Substitutions in a minibinder against a cupin protein

A phenylalanine on a short helix of the target lies between the contacts made by the two helices of a 64-residue minibinder. The target is a Cupin 2 conserved barrel domain protein. Every structure and binding outcome here is a prediction, with no measurement behind it.

Target sequence: MDKNAPSRHARALNEGEISEKRTSSPKLKLESYIALQVKKRRMSLDLKIADVAKIAHLSQGMVSKIENAQVSTSLDTLNRLCDAIGLSISQLFADYDRPEGGAQLTKAGQGMEVVRRGTEKGHTYQLLSYNRGEKQVYEPFLIAMDDASEVFPTFSHPGHEFIHLLEGRLQYRHGNHLYEMSPGDSLSFNSDIPHGPEVLEEVPIKLLSVIIHDSGDK

Starting binder: SSIAGQIEFLQQLIQALRQELQQMIDALGDGDDPYAIFKIRQLEHVIQVFQDDLDDAIAEQARQ

Predicted complex (target, then binder):
């Protein structure tokens, strides 16, 4: 389903909406999310409401009401439901706060700082987008390098990679070839082959890197 | 449901999610598995959303 829903930070598109009732309360949003996830998981397992109710030690009426967002649940009831449909609580909420249709805004500077094997002091990796559900197929990083004397490890990963230089100058190695990059330059390659920055010619460097995983990823 | 019930539920939910988060962090240890790191960051984001919802609910209760 390719529908966009507003996030908590999106400007709402409103035609005729009354502002004092423009958003549901956090509790109603939560109950609707739980209802959808429980129903989807139950149906994917080919289970009837009666099956879930028996395993969770709940009445069929209670399970039905929860799946239709007609009642609030306790955490204990939610744990019982999760056990019955084979999910942990964290798995149930993995996509909470994602707009329908998958759009996600990450403001400048709000990327998640991560560490990769072999990175050194003097550069950072920020993950610019996270979690596109169970079918995450790309990982976009902003890489900042401030120290021209840093020694960089060689990287190798399954998949394909696209890089785009935003600022600075460097020579980038892929296999046995070196590529001179200036702002605006792009390079795409098979990331299984050893690759990485070889010479940092002008710092600061800002490099966008998108790692793309094939649909055949295990 | 009451605002006090919402607050209690969110507090319990956040606690449960933080416990699972700690288990994921412990399991990763000093590793650098990109998928494990991504899942940890995903859960941290979800917890923050619920913390914001909890803060909003507490503020609403104070106005009643």

That phenylalanine, F93, meets binder L13, V46 and F50. Binder F9 rests against target L30, S74 and L75, while binder L17 and E20 face target S88 to S90.

Q: Do I37K and L43T weaken predicted binding?

A: No, they strengthen it. Binder I37 has no steady partner, whereas K37 grazes target M112 and E113. Binder L43 rests on target S90, which the smaller T43 only brushes. On the first helix, binder Q12 gains contact with target L75, and binder E20 adds a hydrogen bond to the backbone of target I89. The benefit may therefore be indirect. Both substitutions enter the current lead.

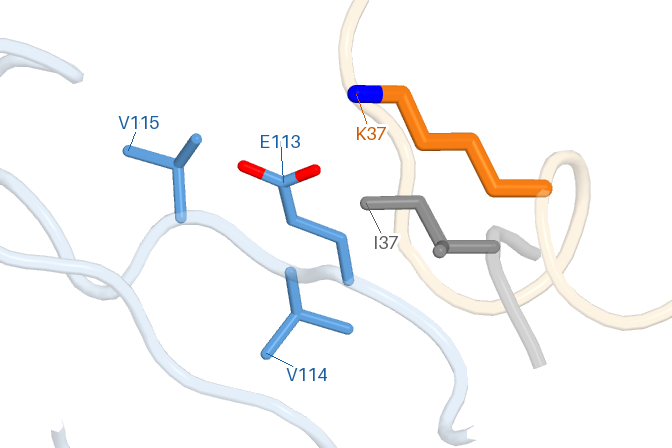
I37K with target E113, V114 and V115, showing the old side chain in gray, the new in orange and target residues in blue. Here and below, any dashes link polar atoms that lie close in one sampled model; only those that persist from model to model count as bonds in the text.

Q: I need a binder predicted to be at least as good as the current lead. Does the Q15E, Q42E and D52N variant clear that bar?

A: Yes, it roughly matches it. Binder E42 trades a hydrogen bond to the backbone of target A94 for a salt bridge with target R98. The pose shifts, and binder H45 loses target D97, so gains and losses may cancel. Binder positions 15 and 52 still lack steady contacts. Nothing carries forward.

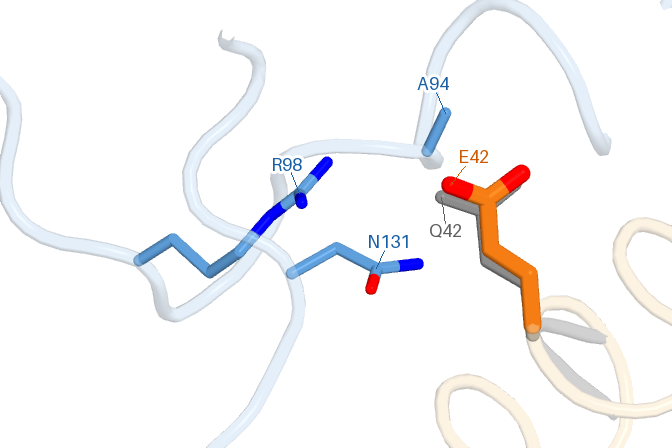
Q42E with target A94, R98 and N131, the old binder laid onto the new pose.

Q: Is predicted binding gained or reduced with Y35E, Q42E and H45R?

A: Gained. Binder position 35 leaves target Y130 for a salt bridge with target R132, and binder E42 again pairs with target R98. Binder R45 exchanges histidine's bond to target D97 for hydrogen bonds to the target backbone at A94 and Y96, despite the like charge of R98 nearby. Acidic side chains plausibly suit these arginine-bearing loops, though no single substitution can be credited. This variant becomes the current lead.

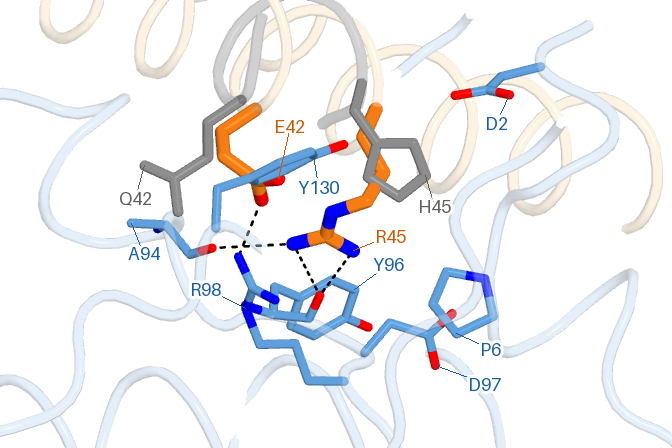
H45R and Q42E with target A94, Y96, D97 and R98.

Q: How do E35A, V46W and F50H affect the computed favourability of binding?

A: It drops sharply, and no reliable pose emerges. Alanine cannot keep the salt bridge to target R132. Tryptophan may crowd target F93, while the more polar histidine may be a poor partner for target L30, F93 and Y96. The current lead stays.

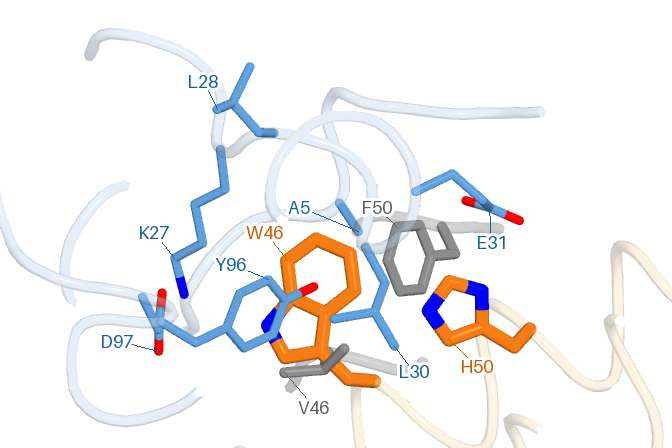
V46W and F50H with target L30, Y96 and D97.

Q: Is the L17I, M24L and R41N variant predicted to hold the target more tightly?

A: Seemingly not; its grip loosens greatly, and it is dropped. Binder I17 keeps target I89 but loses S90, and binder position 24 loses its faint touch on that serine. Binder N41 meets target M112 instead of bonding to the target backbone at Q110. The salt bridge to target R132 also goes. Altered branching and shorter reach may both contribute.

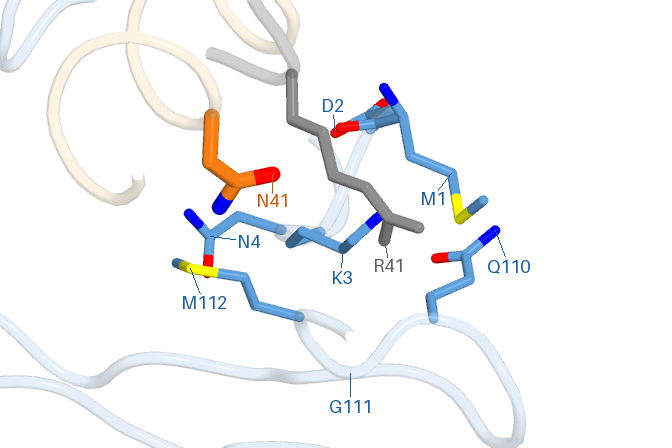
R41N with target Q110, G111 and M112.

Q: Do L13V and F50Y weaken predicted binding?

A: Yes, severely. Both positions leave target F93 as the binder adopts a different pose: its V13 meets target L28 and L36, and its Y50 meets target L36 and K39. A shorter side chain and an added hydroxyl may spoil the original nonpolar fit. Neither is kept.

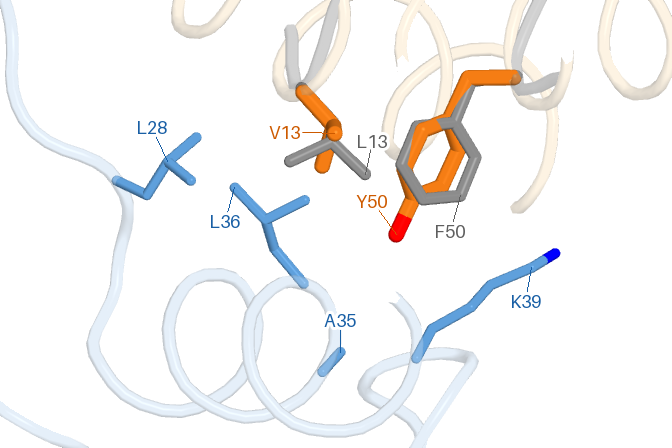
F50Y and L13V with target L28, L36 and K39, the old binder laid onto the new pose.

Q: Is the L17M, R45H and Q48H variant predicted to be at least as good as the current lead?

A: No, it falls short and is set aside. Binder M17 retains target I89 and S90, but the pose shifts. Binder H45 lies against target M112, Y130 and R132, without arginine's backbone bonds, and binder position 48 moves from target M1 to Q110 and M112. The new contacts apparently fail to repay the losses, which include binder F9's contact with target L75.

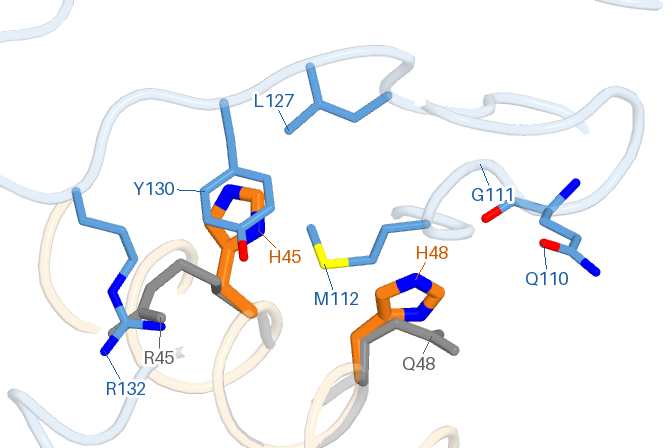
R45H and Q48H with target Q110, M112, Y130 and R132, the old binder laid onto the new pose.

Q: Is modelled binding gained or reduced with L13F and D56V?

A: Greatly reduced, so the current lead stands. Binder F13 keeps target F93 and adds L78 and I89, position 56 has no steady partner either way, and binder P34 loses target V114. These contacts do not explain so large a drop, though the ring may be too bulky here.

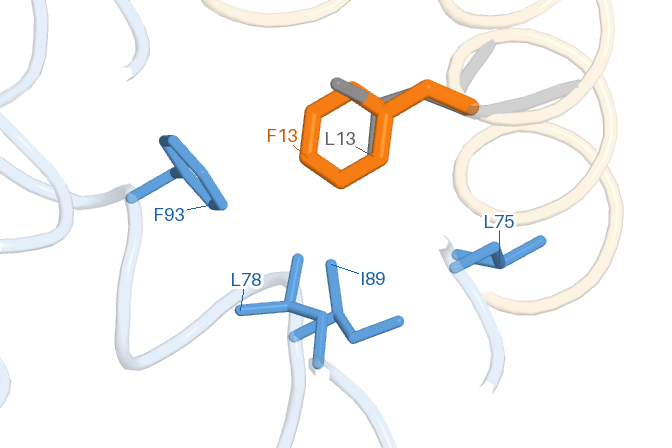
L13F with target L78, I89 and F93, the old binder laid onto the new pose.

Q: How do L13F, E42L and R45I affect the predicted favourability of binding?

A: It falls steeply, leaving no dependable pose. The nonpolar side chains at binder 42 and 45 cannot reproduce the salt bridge to target R98 or the hydrogen bonds to target A94 and Y96. Crowding beside target F93 may add to the cost. None is retained.

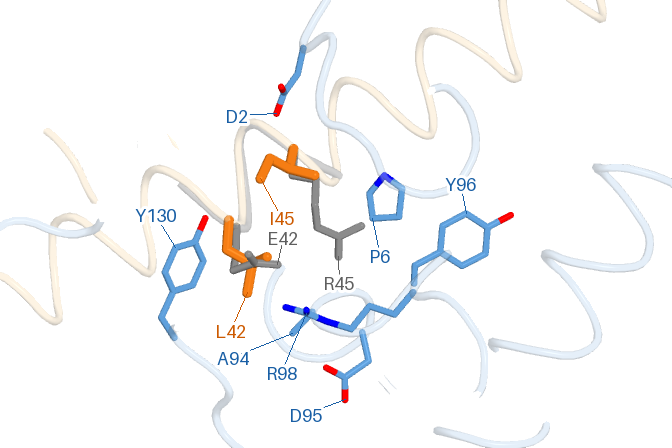
R45I and E42L with target A94, Y96 and R98, the variant laid onto the earlier pose.

Q: Is the Q12M, F38Y and V49W variant expected to grip the target more tightly?

A: Seemingly not; its grip is far looser and its placement uncertain. In the current lead, which stays, binder Q12 meets target L75, binder F38 meets target M112, Y130 and R132, and binder V49 meets target Y96 and D97. Tryptophan may overfill valine's space, but the three effects cannot be separated.

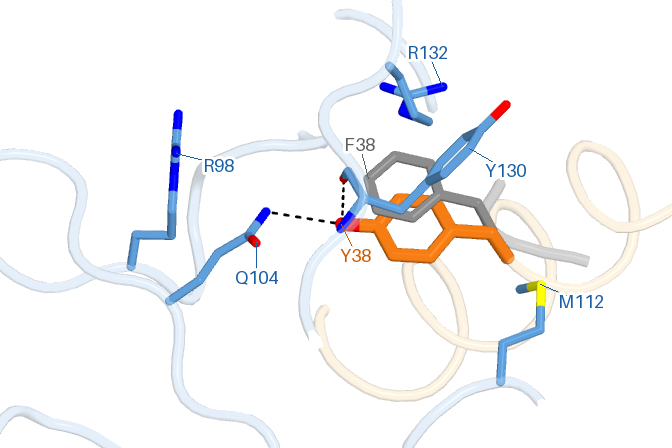
F38Y with target M112, Y130 and R132.

Q: Do R45H, V46I and F50L weaken predicted binding?

A: No, it looks about the same, and the current lead remains. Binder H45 lacks arginine's backbone bonds, binder I46 keeps target F93, and binder L50 retains only target Y96. New contacts from binder F9, L10 and A16 to target I34, L30 and L75, respectively, may compensate.

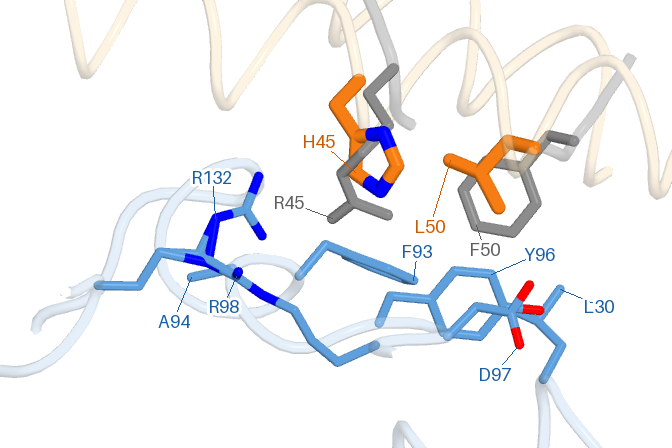
R45H and F50L with target L30, F93, Y96 and R132.

Q: With the current lead's predicted binding as the bar, does the F9I and F50W variant clear it?

A: No, it falls far short, with no trustworthy pose. Isoleucine may cover target L30, S74 and L75 less well than a flat ring, and tryptophan may be too large beside target F93 and Y96. Neither carries forward.

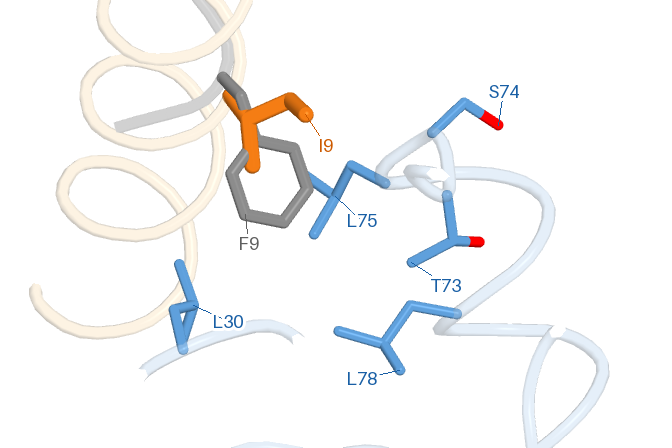
F9I with target L30, S74 and L75, the variant laid onto the earlier pose.

Q: Is computed binding gained or reduced with Q12Y, E20H and F50W?

A: Heavily reduced, and the binder cannot be placed reliably. Histidine is unlikely to reproduce glutamate's hydrogen bonds to target S88, I89 and S90. The other substitutions add bulk where the binder meets target L75 and F93, which may also hurt. The current lead is unchanged.

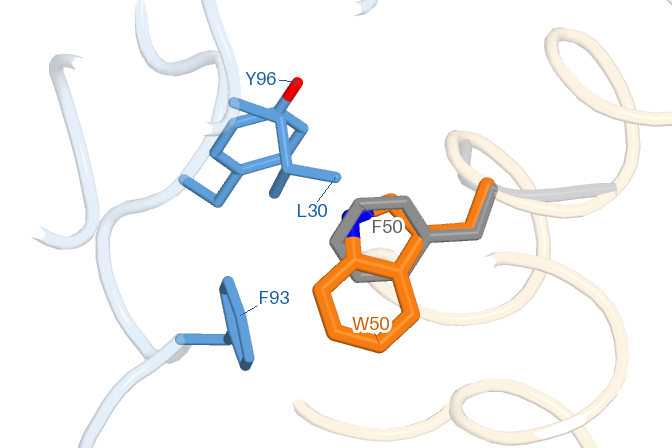
F50W with target L30, F93 and Y96, the variant laid onto the earlier pose.

Q: How do F38W, D52E and D53Y affect the modelled favourability of binding?

A: It is essentially unaffected. Binder W38 spreads over target M112 and L127 to Y130, and binder Y53 turns light contact with target P26 and Y96 into packing, with a hydrogen bond to the latter. Salt bridges from binder 52 to target R8 and binder 35 to target R132 disappear, perhaps offsetting those gains. The variant is not adopted.

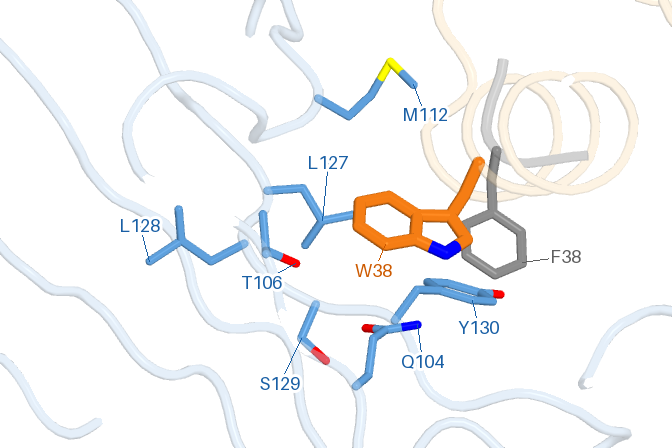
F38W with target M112, L127, L128, S129 and Y130.

Q: Is the E35I and D56I variant predicted to hold on more tightly?

A: Seemingly not; its grip stays similar, and the current lead is kept. Binder I35 gives up target R132 for Y130 and Q136, while binder position 56 still has no steady partner. The salt bridge to target R8 goes too, but new packing by binder P34 and F38 on target L127 may make up the difference.

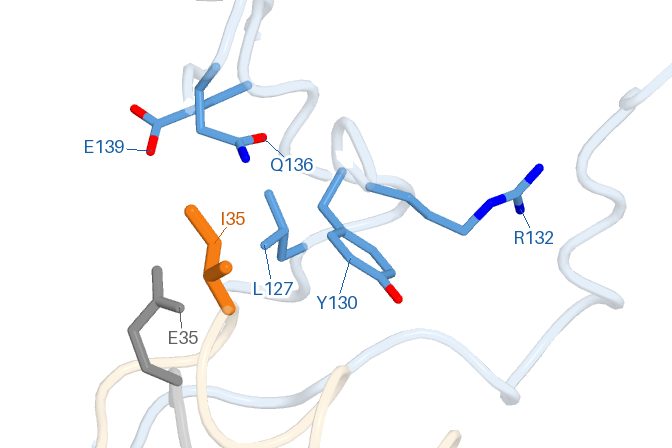
E35I with target Y130, R132 and Q136.

Q: Do E20M and D52M weaken predicted binding?

A: Yes, by a wide margin. Binder M20 touches target I89 but cannot replace glutamate's hydrogen bonds around it. Binder M52 leaves target M1 and R8 for Q110 as the pose shifts. Since the previous trial tolerates losing the R8 salt bridge, position 20 is the likelier cause. Both substitutions are discarded.

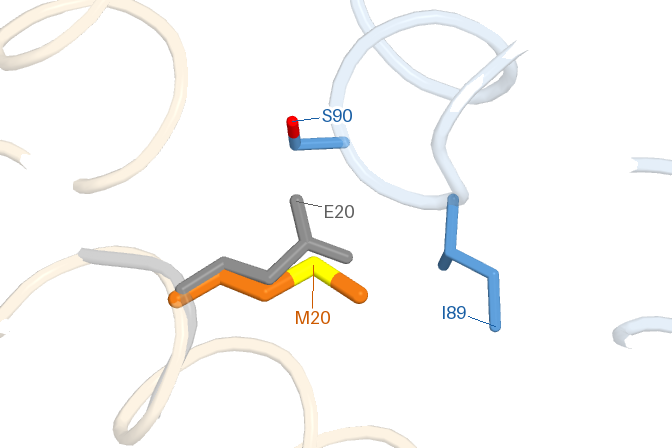
E20M with target I89 and S90, the old binder laid onto the new pose.

Q: Does the R45H, F50L and D52E variant at least equal the current lead in predicted binding?

A: Yes, it about matches it, without replacing it. In a shifted pose, binder H45 and E52 lose steady contact, and binder L50 keeps only target Y96. Binder F9 gains target I34, and binder E42 gains a salt bridge with target R132, which may restore the balance.

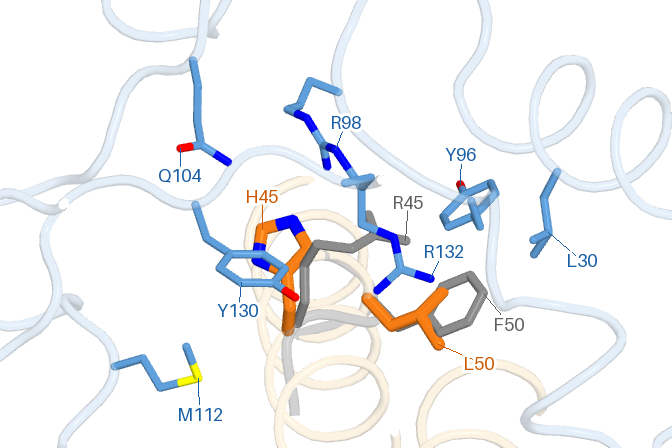
R45H and F50L with target L30, Y96 and R132, the old binder laid onto the new pose.

Q: Is predicted binding gained or reduced with E20S and R41T?

A: Reduced. Binder S20 keeps a hydrogen bond to target S90 but loses those to target S88 and the backbone. Binder T41 loses arginine's bond to target Q110. Both side chains are polar but probably too short, and neither is kept.

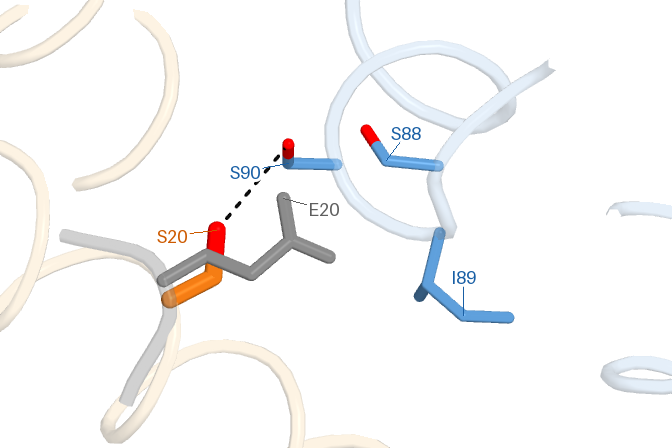
E20S with target S88, I89 and S90.

The best design overall comes from the third trial. It carries Y35E, I37K, Q42E, L43T and H45R, and is predicted to bind far better than the start, with a confidently modelled interface.

Final binder: SSIAGQIEFLQQLIQALRQELQQMIDALGDGDDPEAKFKIRETERVIQVFQDDLDDAIAEQARQ

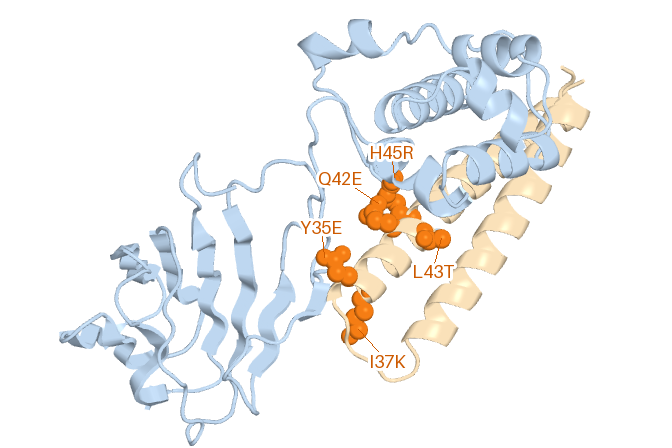
The whole final complex, with the target pale blue, the binder pale orange and side chains that differ from the start as orange spheres.

The predictions favor a closely fitted nonpolar core, with binder F9, L13, L17, V46, V49 and F50 covering target L30, L75, I89, F93 and Y96. They favor leucine at binder 13 and 17, and tolerate isoleucine at 46 and leucine at 50. Beside this core they favor glutamate at binder 20, whose carboxylate can accept hydrogen bonds from both the serines and the backbone of target S88 to S90.

The rim is more forgiving. Binder E35 and E42 complement target R132 and R98, and binder R45 reaches the target backbone, yet variants with I35 or H45 can match the best design when other contacts form. Binder 38 accepts phenylalanine or tryptophan against target M112 and Y130.

The predictions argue against replacing binder F9, E20 or R41, resizing L13, placing tryptophan at 46, 49 or 50, or putting a more polar ring at 50. Each of these substitutions is tested alongside others, so its individual cost remains an inference.